# A nanobody interface with a transcriptional regulator

The target was a transcriptional regulator, or possibly one domain of it: MAALNAVAKRIHNVSPDPVQLTLDDGSTAVYRMHSTEFFQQEFQAEGERVDEADAEYRLITSEDNESVLIGRSGADEDGWTMVGEVTEAVRDEG

The starting nanobody, numbered sequentially like the target, was: EVQLVESGGGLVEAGGSLRLSCVASGLTSKIFAMAWFRQVPGQEREFVSHIVVVFGVAYYADSVKGRFTISRDNAKNAMYLQMNELKPDDTAVYYCAANAPSFGRLREPAGYDFWGQGTQVTVSS

Here is the predicted structure of the unmutated complex.
Amino acid sequence: MAALNAVAKRIHNVSPDPVQLTLDDGSTAVYRMHSTEFFQQEFQAEGERVDEADAEYRLITSEDNESVLIGRSGADEDGWTMVGEVTEAVRDEG
Amino acid sequence: EVQLVESGGGLVEAGGSLRLSCVASGLTSKIFAMAWFRQVPGQEREFVSHIVVVFGVAYYADSVKGRFTISRDNAKNAMYLQMNELKPDDTAVYYCAANAPSFGRLREPAGYDFWGQGTQVTVSS
Repeated sequence: MAALNAVAKRIHNVSPDPVQLTLDDGSTAVYRMHSTEFFQQEFQAEGERVDEADAEYRLITSEDNESVLIGRSGADEDGWTMVGEVTEAVRDEG
Repeated sequence: EVQLVESGGGLVEAGGSLRLSCVASGLTSKIFAMAWFRQVPGQEREFVSHIVVVFGVAYYADSVKGRFTISRDNAKNAMYLQMNELKPDDTAVYYCAANAPSFGRLREPAGYDFWGQGTQVTVSS
């Protein structure tokens, strides 16, 4: 099997501790993933931003396993919206 | 509540093609993923393909990869399965499924909250 996505592995290894994610637009925020799992190369995660109430975030690897995609569903919006791609994941120091 | 209605099944000779449709109605805004499963009598439902709606990301079982293509029409809340190069082993009842609000294992039936009633595909040799 091909290797697991490196960003996804980092998110998996840090969780459920807070993880700082950097997105493809350069923005950075701290998340807490209360569920992470690999199915073969497919990564799934569900969680929240620590500074945001009432919004759910979900992560999944792209079809080619090259990207980690992140989506958001908030209480004030209808359905899921694409937030971007996660380019970096590090343990939040605090 | 989400309601799912499949269509497009039928009898086809080996090597032929079929296109299945699944139309979703109800509280569809919460759907994160939709999938096709298939079942032969006496066996468990088998994963065929899923699509993660917001990203358009598709995944396929190895047995159908290269022959089947899943797609979605967001405006119609519809999902399609284009099945090419059909084999007798593809004979089954095909079920459409939708994930909401659960986020379980998307390749397993337990990952989906809503199901259609199924459409029969029969591939003759």

Every structure and effect below was computed rather than measured, with outcomes drawn from comparisons of predicted interfaces.

## The CDR2 edge and CDR3

The first substitution, A58K, replaced a CDR2 alanine that only grazed target E63. For this variant, predicted binding persisted essentially unchanged. The lysine also just brushed E63, so the opposite charges apparently formed no useful pair. The starting design remained the baseline.

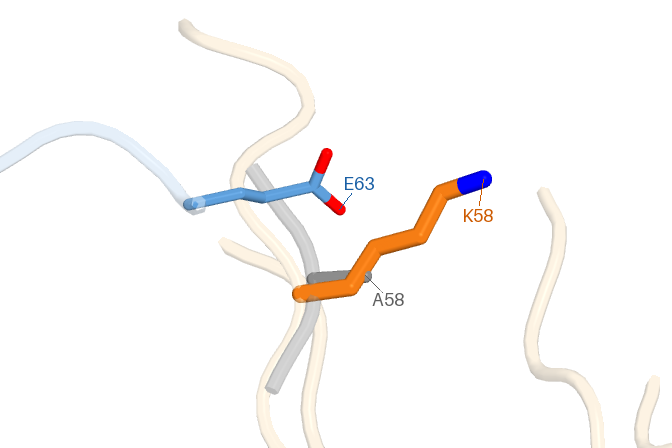
A58K beside target E63, with the old side chain gray, the new one orange and the target blue. These views use one predicted model apiece and draw its polar contacts as dashes; the text counts only contacts that most of the models share.

The binder was next changed by R105P, at a CDR3 arginine that lay against target E37 and formed a salt bridge with it. What followed was a predicted enhancement, and this variant became the baseline. Proline rested on target F39, and binder F103 gained contacts with target S35, T36 and E37, although binder Y59 lost hydrogen bonds. Better seating of the loop may have outweighed the lost salt bridge.

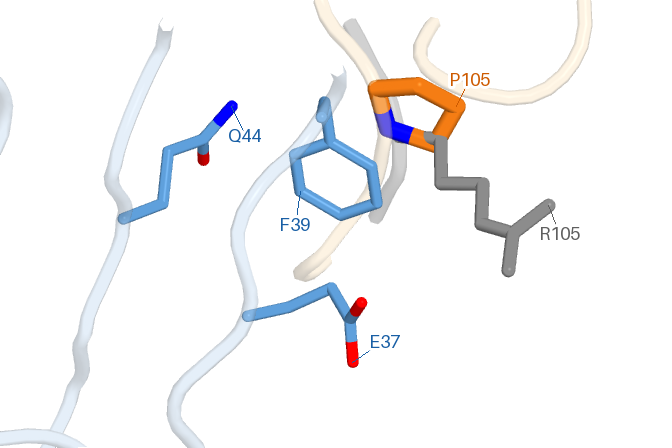
R105P with target E37, F39 and Q44.

R107H replaced the CDR3 arginine that formed a salt bridge with target E42. With it, the binder was expected to bind much as before, and the baseline stayed. Histidine leaned on target F39 and Q40 instead, perhaps an even trade for the charge pair.

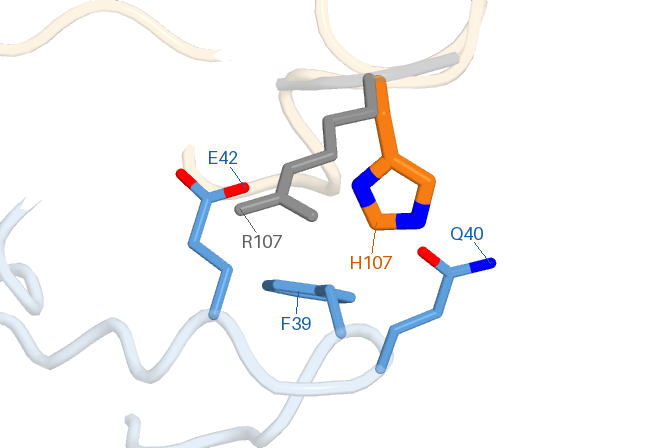
R107H with target F39, Q40 and E42.

## Aromatic residues around target I60

F55Q replaced a CDR2 ring that lay on target I60, L69, I70, G71 and M82. In this mutant, predicted binding was greatly diminished. Glutamine found no stable contact, and hydrogen bonds to target D78 and R58 disappeared elsewhere. A polar amide was probably a poor match for this largely hydrophobic patch.

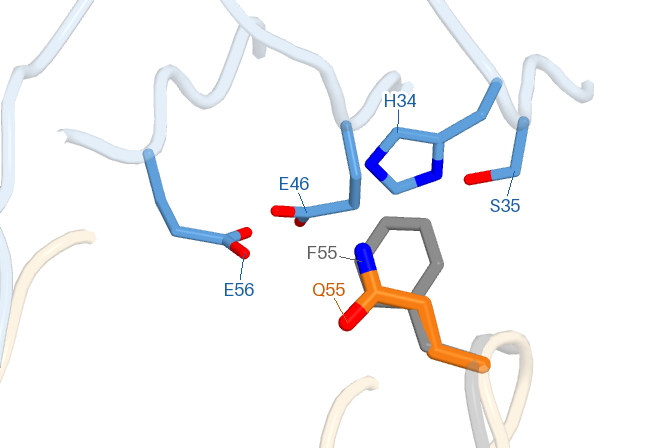
F55Q, with the old binder laid onto the new pose, and target H34, S35, E46 and E56.

F32W enlarged a CDR1 ring that touched target R58 and W80. Modelled binding improved, and R105P/F32W became the baseline. Tryptophan kept both contacts and also reached target I60, suggesting that its broader ring covered the surface better. Contacts also shifted around CDR2, and binder R107 lost its salt bridge.

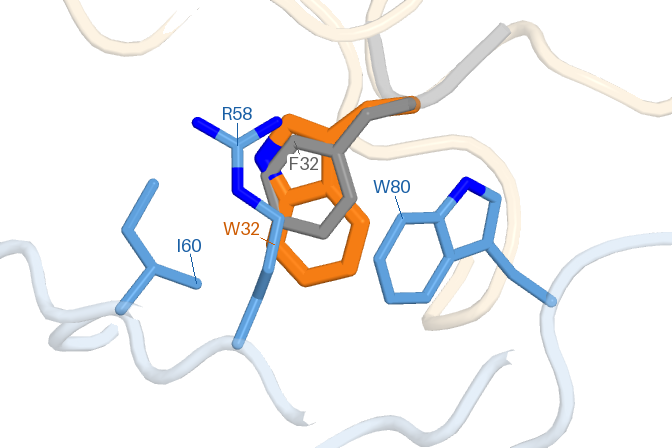
F32W with target R58, I60 and W80.

## CDR3 and CDR2 on the target's strands

F103S removed a CDR3 ring that spanned target S35, T36, E37, F39, Q44, A45 and E46. The predicted consequence was impaired binding. Serine made a hydrogen bond to E46 but gave up the packing, and that bond apparently could not replace so broad a contact.

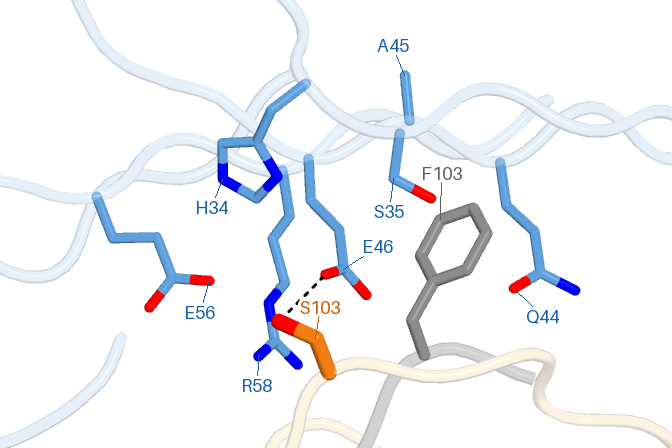
F103S with target H34, S35, Q44, A45, E46, E56 and R58.

With F103L, which exchanged the same ring for a branched hydrophobic side chain, the binder was expected to bind less avidly. Leucine reached all of the ring's target partners except E37, while binder Y59 and Y60 lost contacts. Hydrophobicity alone seemed insufficient, perhaps because a flat ring fitted the strands better.

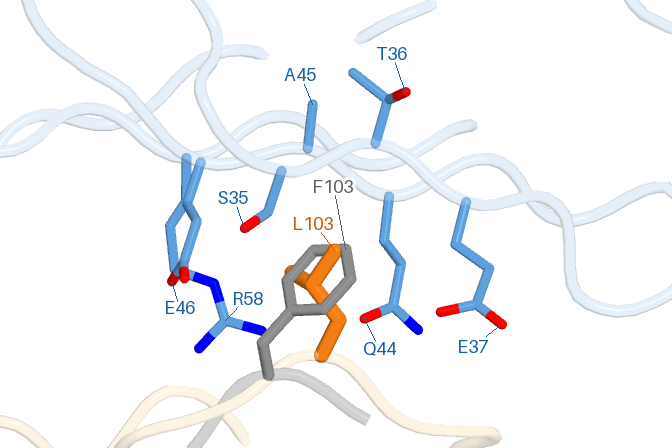
F103L with target S35, T36, E37, Q44, A45, E46 and R58.

L106E put a negative charge where a CDR3 leucine had rested on target Q44. This mutant's computed binding was sharply diminished. Glutamate hardly reached Q44. Besides losing the packing, it may have been repelled by nearby target E42.

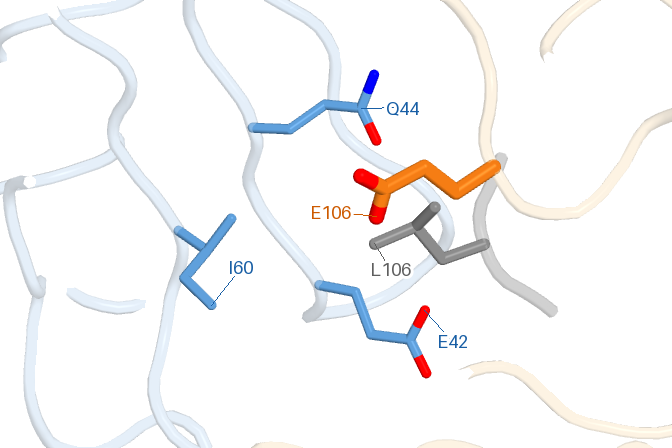
L106E with target E42, Q44 and I60.

F103K placed a flexible, positive side chain where the ring had covered the target's strands around T36 and A45. For this variant, predicted binding deteriorated. Lysine lay against target E46 alone, and complementary charge apparently did not compensate for the surface left uncovered.

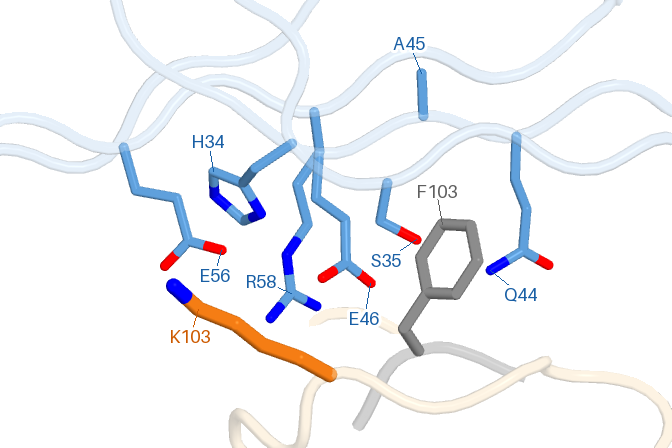
F103K with target H34, S35, Q44, A45, E46, E56 and R58.

The binder was then changed by V54E, at a CDR2 valine nestled against target W80, T81 and M82. Severe impairment followed in the prediction. Glutamate made no lasting contact, and the backbone of binder K30 lost its hydrogen bond to target W80. Stripping water from a carboxylate is costly, and this mostly nonpolar site probably offered little in return.

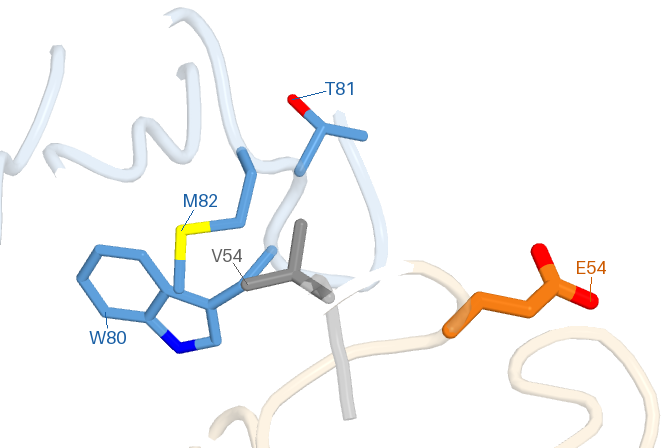
V54E with target W80, T81 and M82.

F103P swapped the strand-spanning CDR3 phenylalanine for proline. With it, the binder was predicted to bind far less avidly. Proline touched only target E46 and R58. Since it fared worse than serine or lysine, which also gave up most of the packing, its constrained backbone may have added a penalty at this position.

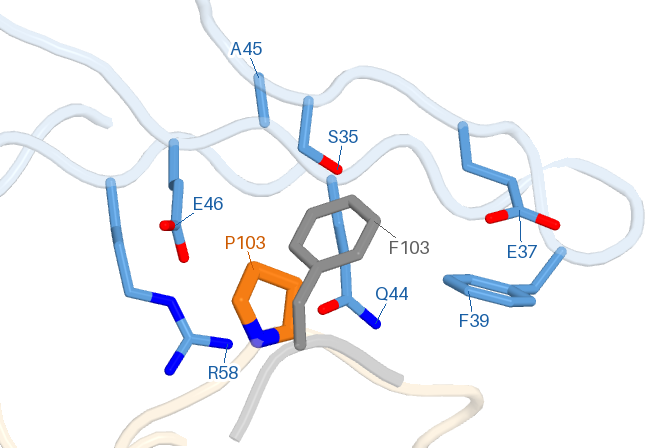
F103P with target S35, E37, F39, Q44, A45, E46 and R58.

## The target loops at D78 and E63

S29W replaced a CDR1 serine that sat against target D78 and hydrogen-bonded to it. Modelled binding of the mutant was diminished. Tryptophan found no consistent partner, probably being too bulky to take over the serine's close polar contact.

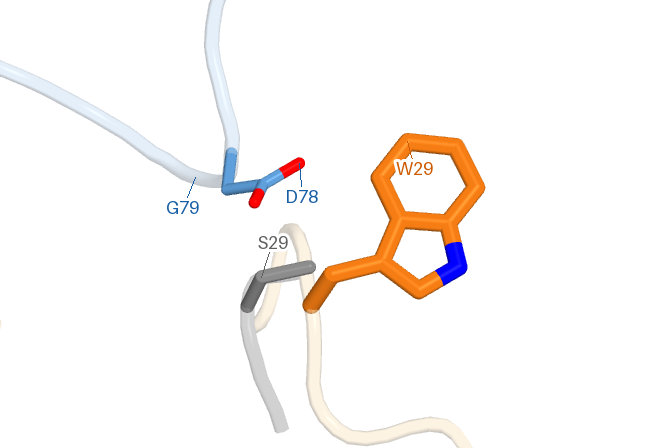
S29W with target D78 and G79.

A58H altered the CDR2 alanine that skimmed target E63. For this variant, computed binding deteriorated. Histidine gained a hydrogen bond to E63, but that glutamate lost its bond to the backbone of binder Y60 and its salt bridge with binder K65. The new contact may have cost more in these framework interactions than it supplied.

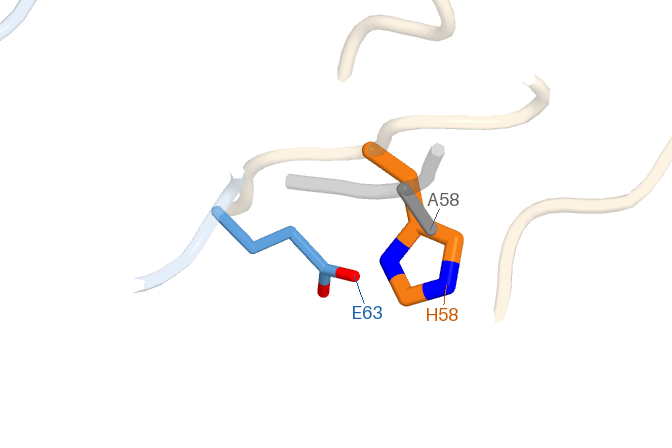
A58H with target E63.

S29V removed the CDR1 hydroxyl that bonded to target D78. What followed was a large predicted impairment. Valine scarcely met D78, and neighbouring binder K30 exchanged its backbone bond to target W80 for contacts with target S73, G74 and G79. Without a side-chain hydrogen bond at position 29, the loop may have slipped.

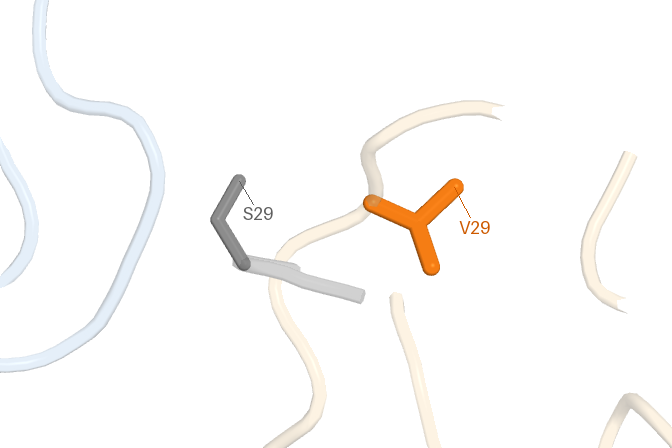
S29V, with the old binder laid onto the new pose.

With S29N, an amide replaced that same hydroxyl beside target D78, and the binder was expected to bind about as before. Asparagine kept both the hydrogen bond and the packing, suggesting that a compact polar donor was what this site needed. The baseline retained serine.

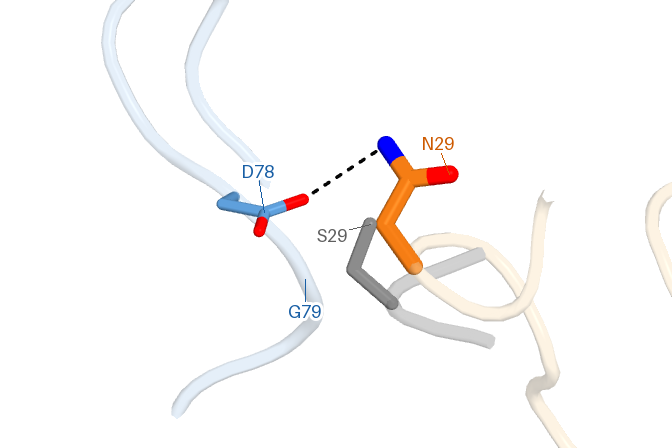
S29N with target D78 and G79.

## The CDR2 face

F55G deleted the side chain that covered target I60, L69, I70, G71 and M82. Predicted binding of this mutant was diminished. Glycine only grazed M82, so lost hydrophobic packing was the likely cause. The drop was smaller than with glutamine, perhaps because glycine brought no polar side chain to the patch and binder V54 could reach target G71.

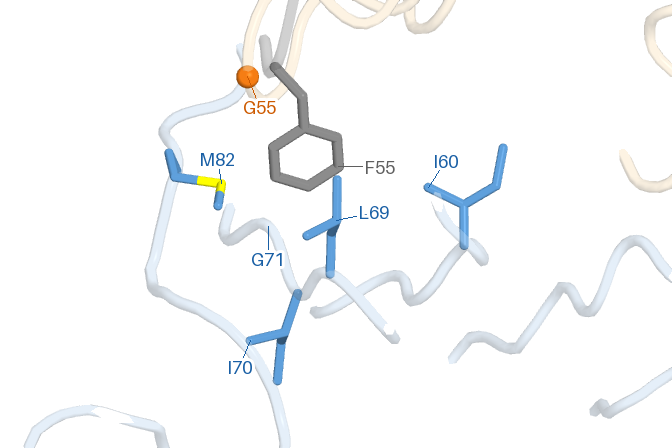
F55G with target I60, L69, I70, G71 and M82.

A58F put an aromatic ring in place of the alanine at the fringe of target E63. Binding deteriorated in the prediction. Phenylalanine lay against E63, but binder Y60 lost its backbone bond to that residue, and binder F55 and Y59 also lost contacts. Like histidine, this ring seemed to disturb its neighbours, whereas flexible lysine had been tolerated, albeit on the starting baseline.

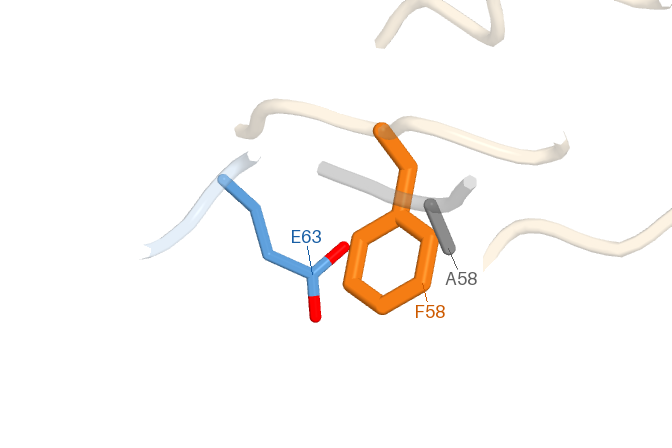
A58F with target E63.

## The later part of CDR3

The binder was changed by P105V, at the proline resting on target F39. No net effect on binding was predicted, and proline stayed in the baseline. Valine touched target E37 as well as F39. This suggested that the earlier gain depended on a compact nonpolar residue more than on proline's particular backbone.

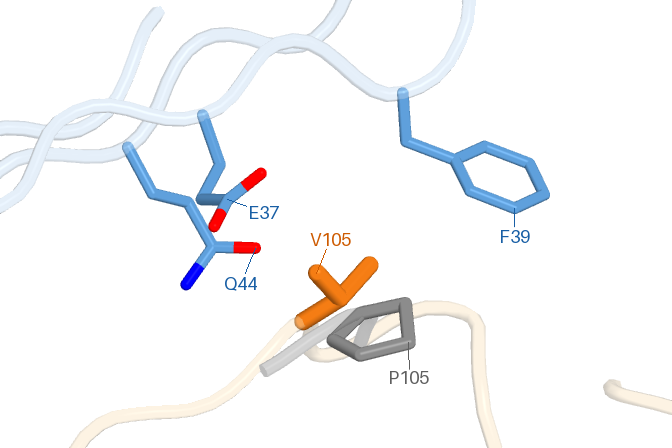
P105V with target E37, F39 and Q44.

A110S added a hydroxyl to a CDR3 alanine that had no persistent contact with the target. With it, the binder was expected to bind much as before. Serine likewise found no target partner, which probably explained the indifference, and it was not carried forward.

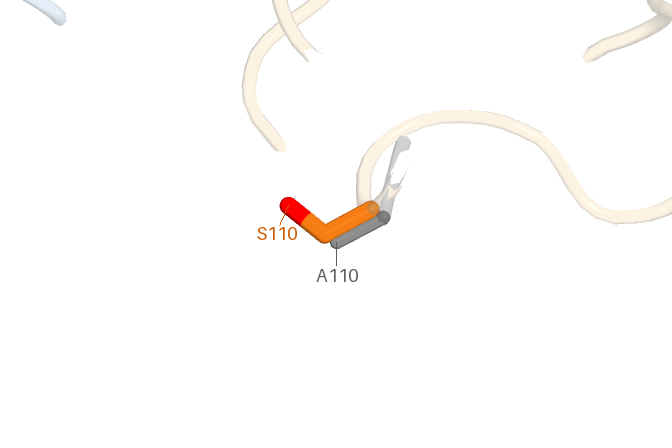
A110S in the binder's CDR3.

## The interface as a whole

The best design was F32W/R105P, predicted to bind far better than the starting nanobody: EVQLVESGGGLVEAGGSLRLSCVASGLTSKIWAMAWFRQVPGQEREFVSHIVVVFGVAYYADSVKGRFTISRDNAKNAMYLQMNELKPDDTAVYYCAANAPSFGPLREPAGYDFWGQGTQVTVSS

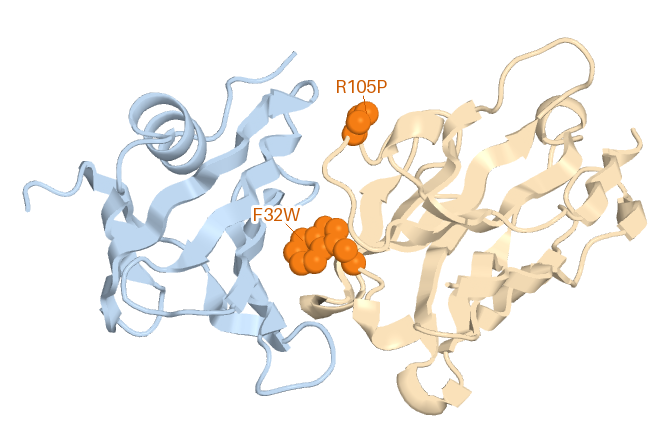
The final complex, with the target pale blue, the binder pale orange and the F32W and R105P side chains as orange spheres.

The predictions favored nonpolar side chains over the target's strands. Binder W32 covered target R58, I60 and W80, while binder V54 and F55 occupied the hydrophobic surface around target M82. In CDR3, phenylalanine at 103 outperformed every replacement tried, leucine suited 106, and a compact proline or valine suited 105. At the target's D78 loop, the preference was for a small hydrogen-bond donor, serine or asparagine, at binder position 29. Binder positions 107 and 110 tolerated the one substitution each received.

The predictions disfavored glutamate at binder positions 54 and 106, loss of the aromatic ring at 55 or 103, and hydrophobic residues at 29. They also disfavored rings at binder position 58, where a new contact with target E63 came with the loss of established ones nearby.